Scientist: What is the starting design, and how does it sit on its target? The target is an HTH hxlR-type domain-containing protein from Halobacteria, and the binder is a nanobody.

Target sequence: MTSNPHGSETDDEDHFEVCPMTQAFEEIGSKWRLVVLHYLVMNGEQRFNNIKEETPADSSTLSRVLKELEERNLIRRRLEDRPIATYYDLTEKGESLAIMFDDIEEWADDWTAADSESESLPQPE

Starting nanobody: QLQLVESGGGLVQAGGSMRLSCAASRNIFMFRMGWHRQAPGKQRELVAKIGRRRSEYADSVKGRFTISRDNTKNTVYLQMNSLKVEDTAVYYCAANNWYTGEEYWGQGTQVTVSS

Folding the sequences together gives this model.
């Protein structure tokens, strides 16, 4: 138990006002936070440059989002100095979100794809 | 850039089994992977797709075909059981980047099911 001066239970009498779902959405609920979290669920620990090259966020957005996720203890940063590189990985808290992405992936396939049954698929170029 | 190479196709008797493989030139973690097929004179159709862990199948192959991926080997498989003459087609491996929508295709491997 970490040193919380009052413990978390001081708010229990008003718990409906501070609903866990509202707090969860506040914590994870921006597009770029979810994209970076999903990317790390898919790829494991990755360097900043890999995340930047493989997600559509620009560098300043990515830097801000990584800071936000670190502050929320959803990812951790690891520094190497041979060569100098910054790596990001999910914490245990961040890893616990992996199952949620299974359902989001299925929903995205069902509702955001432009696919029809007879539509020809793009050819590689 | 991602390159995909299919293997494992050939001639098989109806009722038989065959396993197709798709080797990728790099890790495939950020890709949805799939198999499509094109029979002579027909449009290419989706056979199976697999995201991180979830799989979907065309109705015509459900229960007979199984897609899987081995990310440590950068490889996707299609296990085809109880093959029918109508499964005869060129089978293509495909990859779709989750974030950019970019698609990559293999050159295809022929599967011929004889009665």
């Amino acid at each position: 138990m970490t040193s919380n001066p009052h413990g978390s239970e001081t708010d229990d009498e008003d718990h409906f006002e501070v609903c866990p779902m509202t707090q969860a959405f506040e914590e994870i609920g921006s597009k770029w936070r979810l994209v970076v979290l999903h990317y790390l669920v898919m790829n494991g620990e990755q360097r900043f440059n890999n995340i930047k090259e493989e997600t559509p966020a620009d560098s300043s957005t990515l830097s801000r989002v990584l800071k936000e996720l670190e502050e929320r203890n959803l990812i951790r940063r690891r520094l190497e100095d041979r060569p100098i590189a910054t790596y990001y990985d999910l914490t245990e808290k961040g890893e616990s979100l992996a199952i949620m992405f299974d359902d989001i992936e299925e929903w995205a396939d069902d509702w955001t794809a432009a696919d029809s049954e007879s539509e020809s698929l793009p050819q590689p170029e | 850039q991602l390159q995909l190479v299919e293997s494992g196709g050939g001639l098989v008797q109806a009722g038989g089994s065959m396993r197709l493989s798709c080797a990728a030139s790099r890790n495939i973690f950020m890709f949805r992977m799939g198999w499509h097929r094109q029979a002579p004179g027909k449009q290419r159709e989706l056979v199976a797709k697999i995201g991180r862990r979830r799989s979907e199948y065309a109705d015509s192959v459900k229960g007979r075909f199984t897609i899987s991926r081995d990310n440590t080997k950068n490889t996707v498989y299609l296990q085809m059981n109880s093959l029918k003459v109508e499964d005869t087609a060129v089978y293509y491996c495909a990859a779709n980047n989750w974030y950019t929508g970019e698609e990559y295709w293999g050159q295809g491997t022929q599967v011929t099911v004889s009665s």

Colleague: The prediction finds no reliable placement for it. All structures and outcomes here are computed, so the rankings reflect predicted interfaces, not measured affinities. Residues are numbered sequentially along each chain, without an antibody scheme, and each mutant is compared with the template, the best design so far.

Scientist: What does Y99I do, in the binder's CDR3?

Colleague: It comes out behind in the prediction. An aromatic ring gives way to a smaller, branched side chain, but neither design has a dependable pose, so contacts cannot explain the loss.

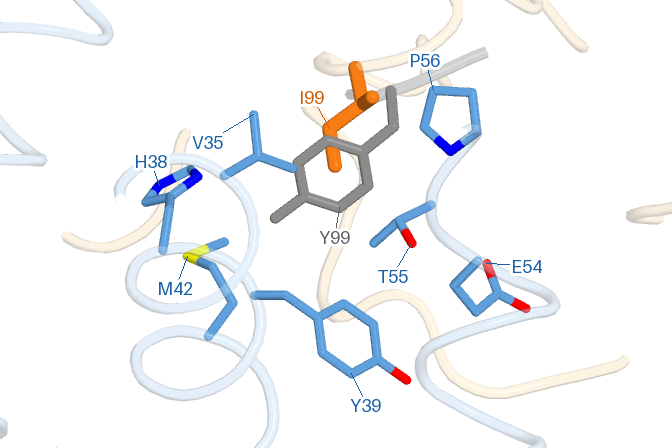
Y99I near target H38, Y39 and P56, with the old side chain gray, the new one orange and target residues blue. These views use one predicted model apiece and draw its polar contacts as dashes; the text follows the consensus of the predictions, so the two can differ.

Scientist: And R53K, in CDR2?

Colleague: That comes out about level, so the template stays. Lysine preserves the positive charge and makes no consistent contact with the target.

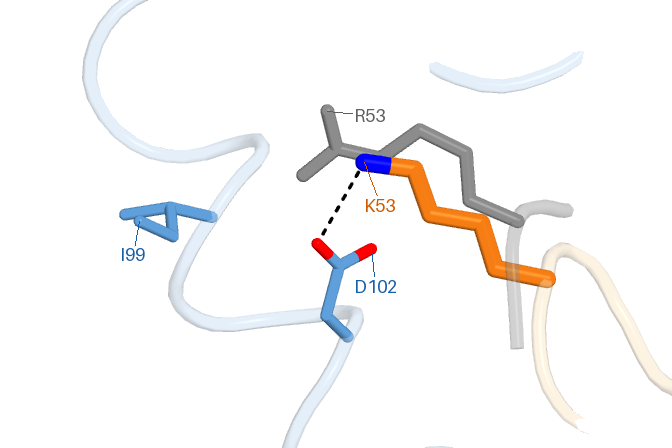
R53K with target I99 and D102.

Scientist: What about Y99G?

Colleague: The prediction puts it behind. Glycine removes the side chain and may loosen CDR3, though without a reliable pose that is only a guess.

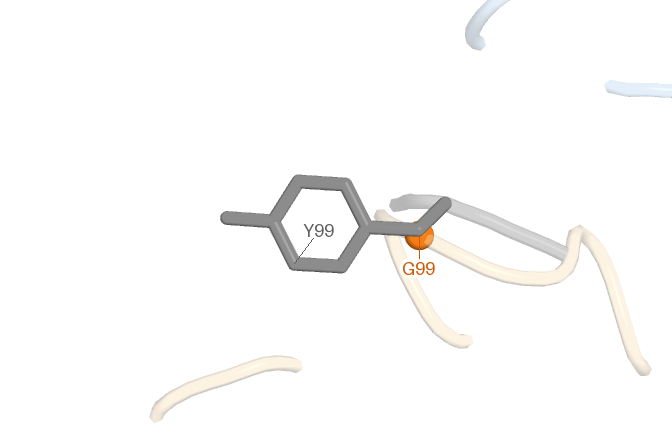
Y99G, with the old binder laid onto the new pose and no target residue near enough to draw.

Scientist: How does F29R fare, in CDR1?

Colleague: It comes out ahead and becomes the template. The binder now has a defined pose, with R29 against target M42 and N43. Arginine's long stem and polar tip may suit this partly polar stretch of helix better than a phenyl ring.

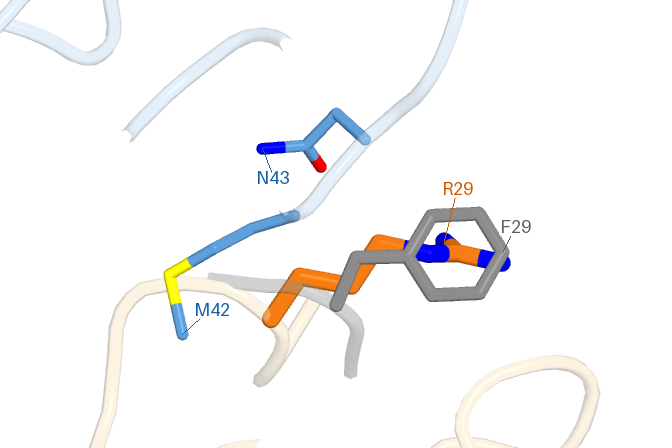
F29R beside target M42 and N43.

Scientist: With R29 in place, what does Y99L do?

Colleague: This mutant falls behind. Y99 lies against target V35, H38, Y39 and P56, hydrogen bonding to H38 and the backbone of Y39. Leucine touches target V35, T55 and P56 but makes neither bond, which probably contributes to the loss. Binder N27 also loses its hydrogen bond to target N43.

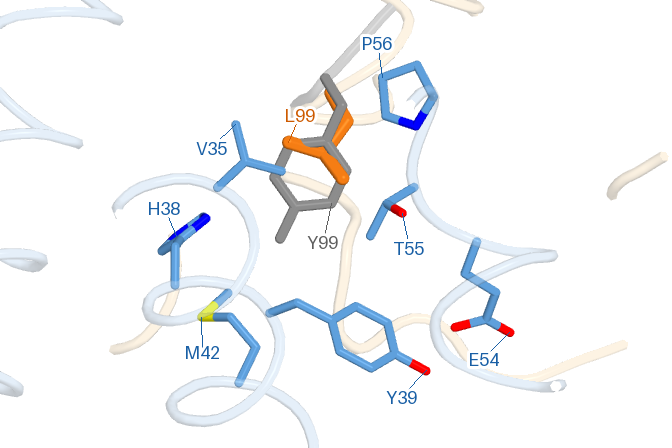
Y99L among target V35, H38, Y39, T55 and P56.

Scientist: What about M30N, in CDR1?

Colleague: It comes out ahead in the prediction, making the template F29R+M30N. Methionine rests against target Y39 and E54; asparagine keeps the Y39 contact and hydrogen bonds to target N43 and E54. The shorter side chain seems to fit this polar patch better, even though binder N27 lets go of target N43, and binder W98 of target M42.

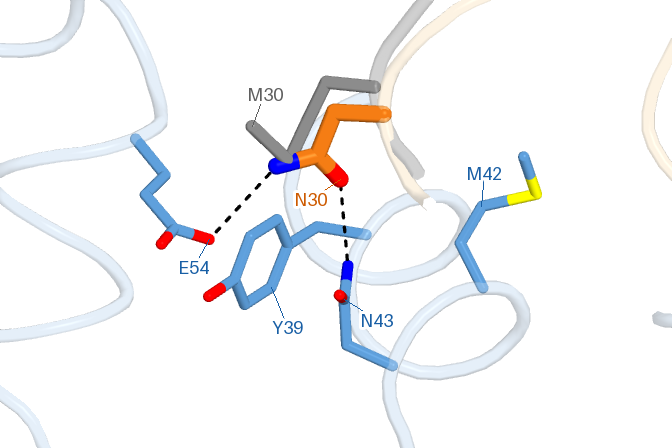
M30N with target Y39, N43 and E54.

Scientist: And N30S at the same position?

Colleague: The two are about even, and N30 stays. Serine retains only the bond to target N43. The binder also moves, and its R54 trades a hydrogen bond to the backbone of target D102 for a salt bridge with target D109, which may compensate.

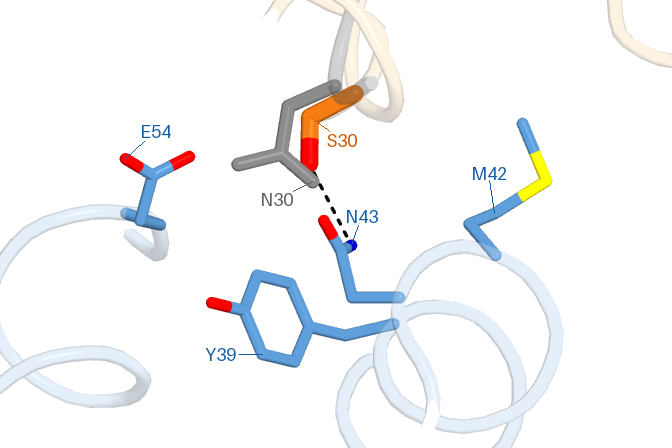
N30S beside target Y39, N43 and E54.

Scientist: What happens with R52L, in CDR2?

Colleague: It ranks alongside the template and is not carried forward. R52 lies against target V41 and M42, bonds to the backbone of target A98, and forms salt bridges with target D102 and E105. In a shifted pose, leucine keeps the nonpolar contacts and bonds to E105 through its own backbone. The charge appears dispensable here.

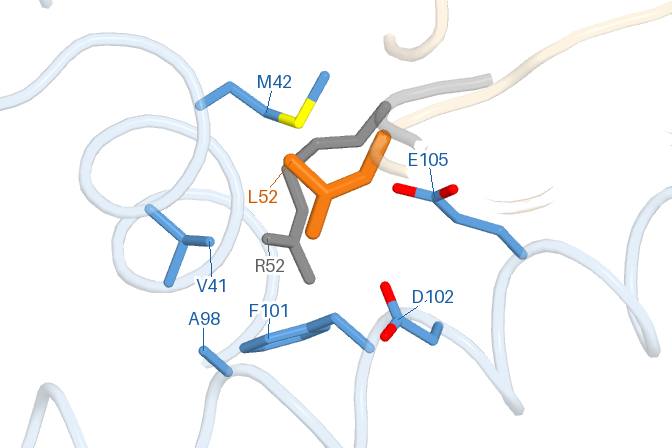
R52L with target V41, M42, D102 and E105.

Scientist: How about Y99W?

Colleague: Tryptophan comes out behind. It keeps tyrosine's neighbours and the hydrogen bond to target H38, and adds contact with target M42, but loses the bond to the backbone of target Y39. That loss or the extra bulk may outweigh the added contact.

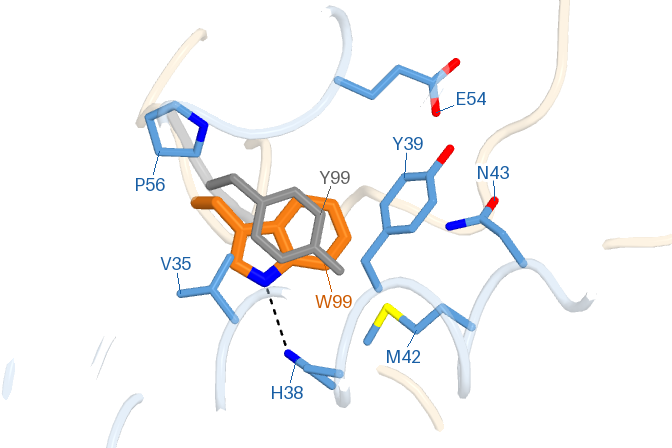
Y99W among target V35, H38, Y39, M42 and P56.

Scientist: And R52K?

Colleague: It lands far behind in the prediction. Arginine's contacts around target M42 and D102 give way to a binder that cannot be placed reliably. Positive charge alone is apparently not enough, and the contacts do not explain why lysine fares so much worse than leucine.

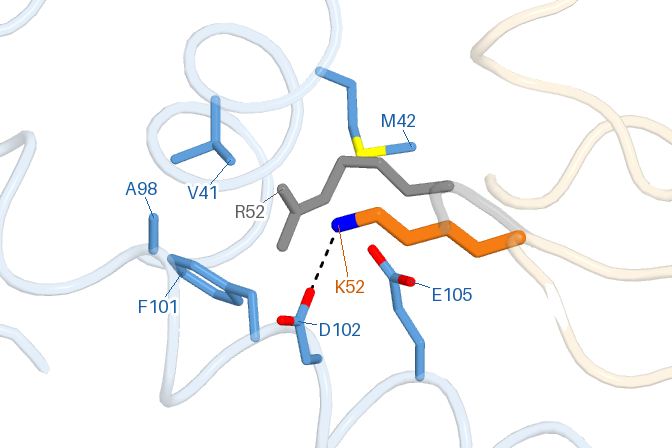
R52K near target V41, M42, D102 and E105.

Scientist: What does N97H do, in CDR3?

Colleague: The ranking hardly changes, so N97 stays. Asparagine has no lasting target contact, whereas histidine hydrogen bonds to target E54. However, the binder shifts and its Y99 leaves target P56, perhaps cancelling the gain.

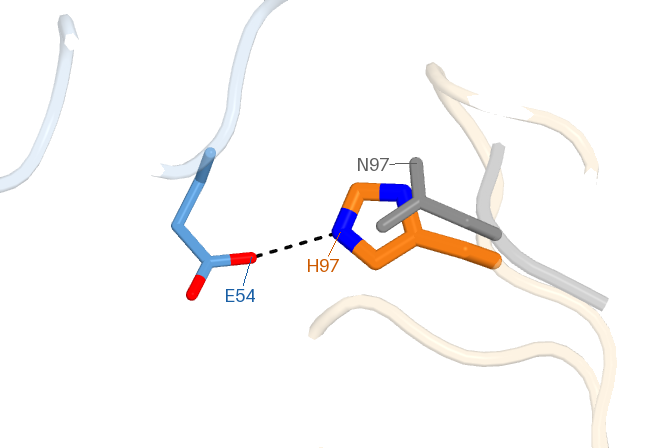
N97H beside target E54.

Scientist: And next door, W98M?

Colleague: That substitution comes out behind. Tryptophan sits against target H38 and E105, while methionine only grazes H38. The pose changes too, and binder R52 and R54 lose their hydrogen bonds to the target's backbone. A broad ring may fill this space better than a flexible chain.

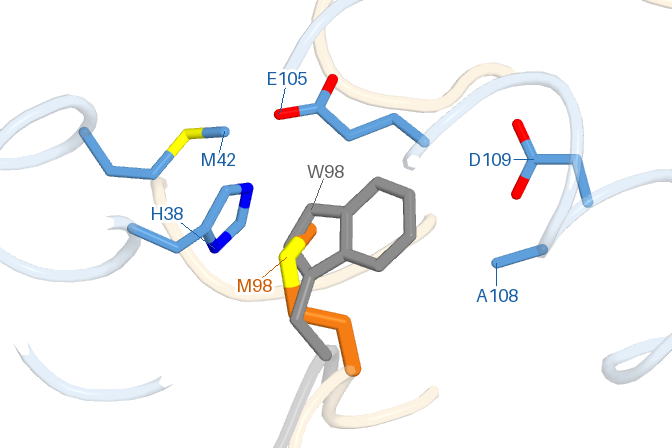
W98M with target H38, M42 and E105.

Scientist: What about Y99P?

Colleague: The prediction places it far behind. Tyrosine's packing and bonds at target H38 and Y39 go, and no trustworthy pose remains. Proline has neither an aromatic ring nor a hydroxyl, and its constrained backbone may distort CDR3.

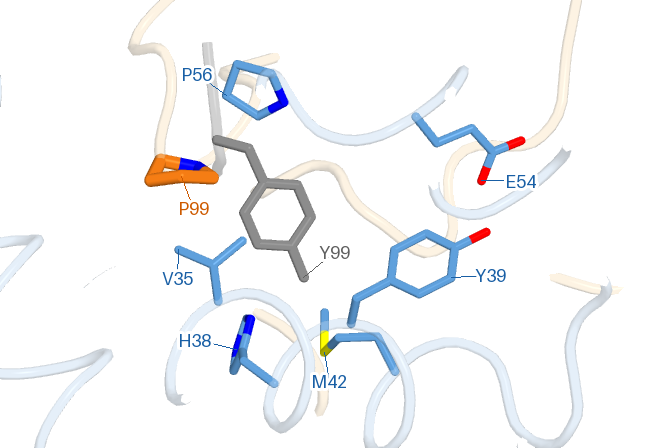
Y99P laid onto the earlier design's pose, near target V35, H38, Y39 and P56.

Scientist: How does R52F compare?

Colleague: It is roughly a tie, and R52 stays. Like leucine, phenylalanine covers target V41 and M42 in a shifted pose and bonds through its backbone to target E105. This suggests that a hydrophobic side chain can make up for arginine's lost salt bridges.

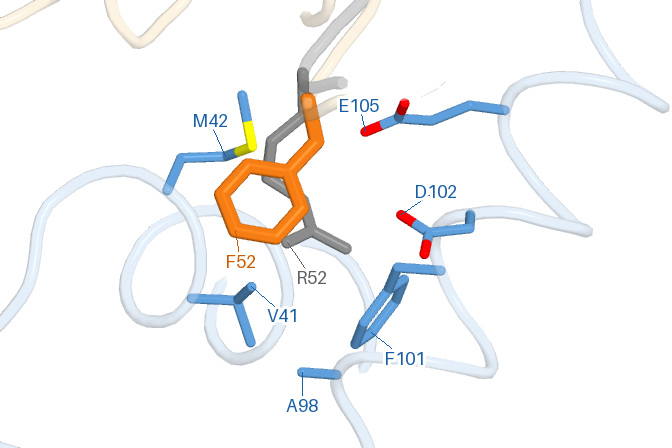
R52F beside target V41, M42, D102 and E105.

Scientist: What does E56K do, in CDR2?

Colleague: It comes out ahead, and the template becomes F29R+M30N+E56K. Glutamate sits close to target E106, D109 and D110, all negative like itself. Lysine lies along E106 and forms a salt bridge with D110. Turning repulsion into attraction probably explains the gain, although binder R52 swaps its salt bridge to target E105 for a backbone hydrogen bond, and binder R54 loses its bond to target D102.

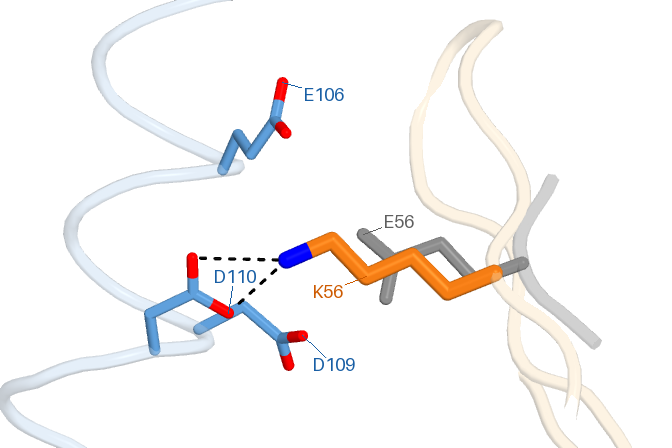
E56K with target E106, D109 and D110.

Scientist: And W98Y, in CDR3?

Colleague: Tyrosine moves ahead in the prediction and joins the template. It keeps tryptophan's contacts with target H38 and E105, adds target M42, and hydrogen bonds to E105. Binder R32 gains a salt bridge with that glutamate, while binder R52 loses its bond there and Y99 leaves target P56. A ring with a well-placed polar group seems to suit this spot.

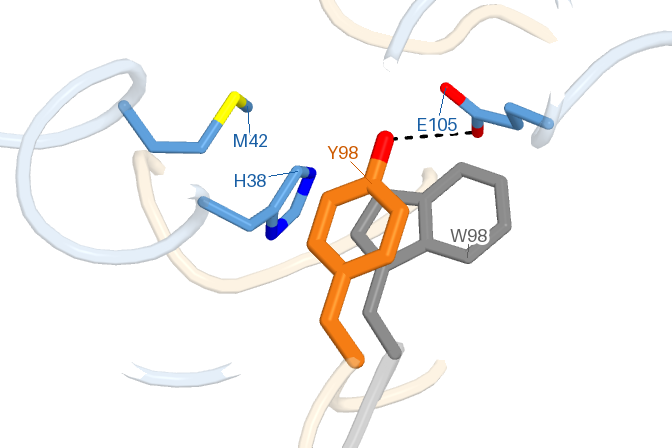
W98Y among target H38, M42 and E105.

Scientist: What does Y99L do on this template?

Colleague: Here it comes out far behind. Tyrosine contacts target V35, H38, Y39 and T55 and bonds to H38, whereas leucine reaches only target Y39 and M42. Binder R32 and Y98 lose their polar links to target E105, and binder K49 its salt bridge with target D109. That wider disruption may explain the larger penalty, despite a new bridge from binder K56 to target E106.

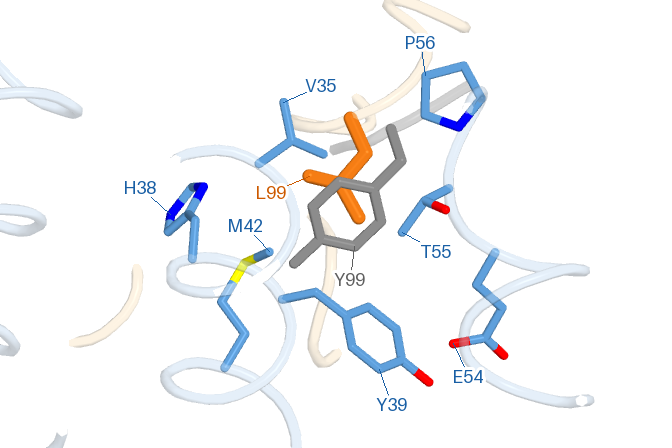
Y99L with target V35, H38, Y39, M42 and T55.

Scientist: And N30I, in CDR1?

Colleague: It comes out about level, so N30 remains. Isoleucine replaces the hydrogen bonds to target N43 and E54 with packing against target Y39 and E54. As the pose adjusts, binder R26 forms a salt bridge with target E54, and Y99 regains target P56. Hydrogen bonds at position 30 therefore look replaceable.

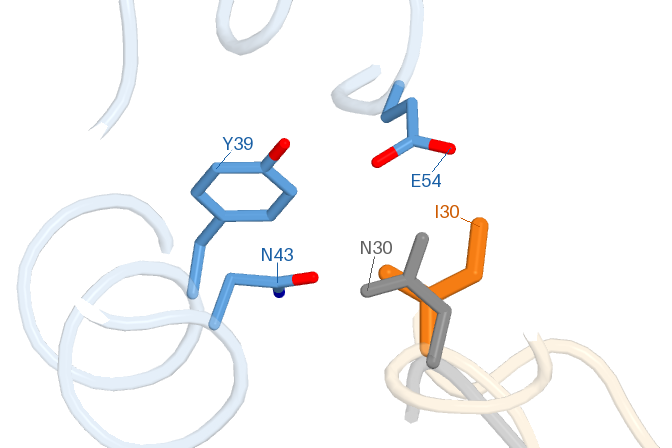
N30I beside target Y39, N43 and E54.

Scientist: Which design ranks best overall?

Colleague: F29R+M30N+E56K+W98Y, which comes out far ahead of the start and has a confidently predicted interface.

Its sequence is: QLQLVESGGGLVQAGGSMRLSCAASRNIRNFRMGWHRQAPGKQRELVAKIGRRRSKYADSVKGRFTISRDNTKNTVYLQMNSLKVEDTAVYYCAANNYYTGEEYWGQGTQVTVSS

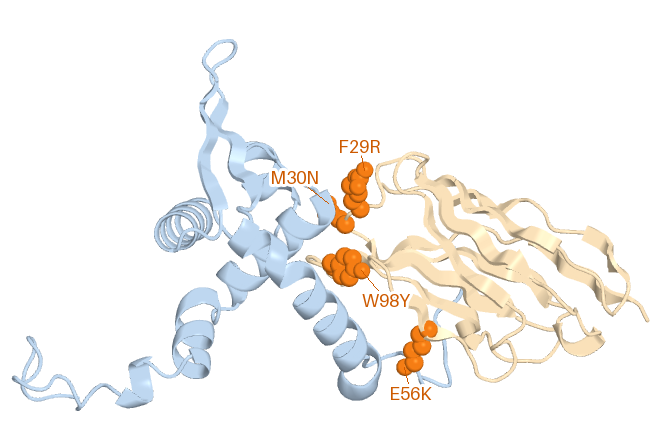
The whole final complex, with the target pale blue, the binder pale orange and the side chains that differ from the start as orange spheres.

Scientist: So what does this target want from a binder?

Colleague: The predictions favor tyrosines at binder positions 98 and 99, against the target helix carrying V35, H38, Y39 and M42. Both combine packing with hydrogen bonding, Y98 to target E105 and Y99 to target H38.

They also favor positive charge facing the target's acidic stretch from D102 to D110. Lysine at binder position 56 is the direct evidence. Binder R32, K49 and R54 form salt bridges there too, and framework R44 touches target L121, but no mutant tests those four.

In CDR1, arginine is preferred to phenylalanine at 29, beside target N43. At 30, asparagine is preferred to methionine, with serine and isoleucine about as good as asparagine. Binder position 52 takes arginine, leucine or phenylalanine, each covering target V41 and M42.

The predictions argue against glutamate at binder position 56, lysine at 52, methionine at 98, and every replacement tried for Y99, even tryptophan.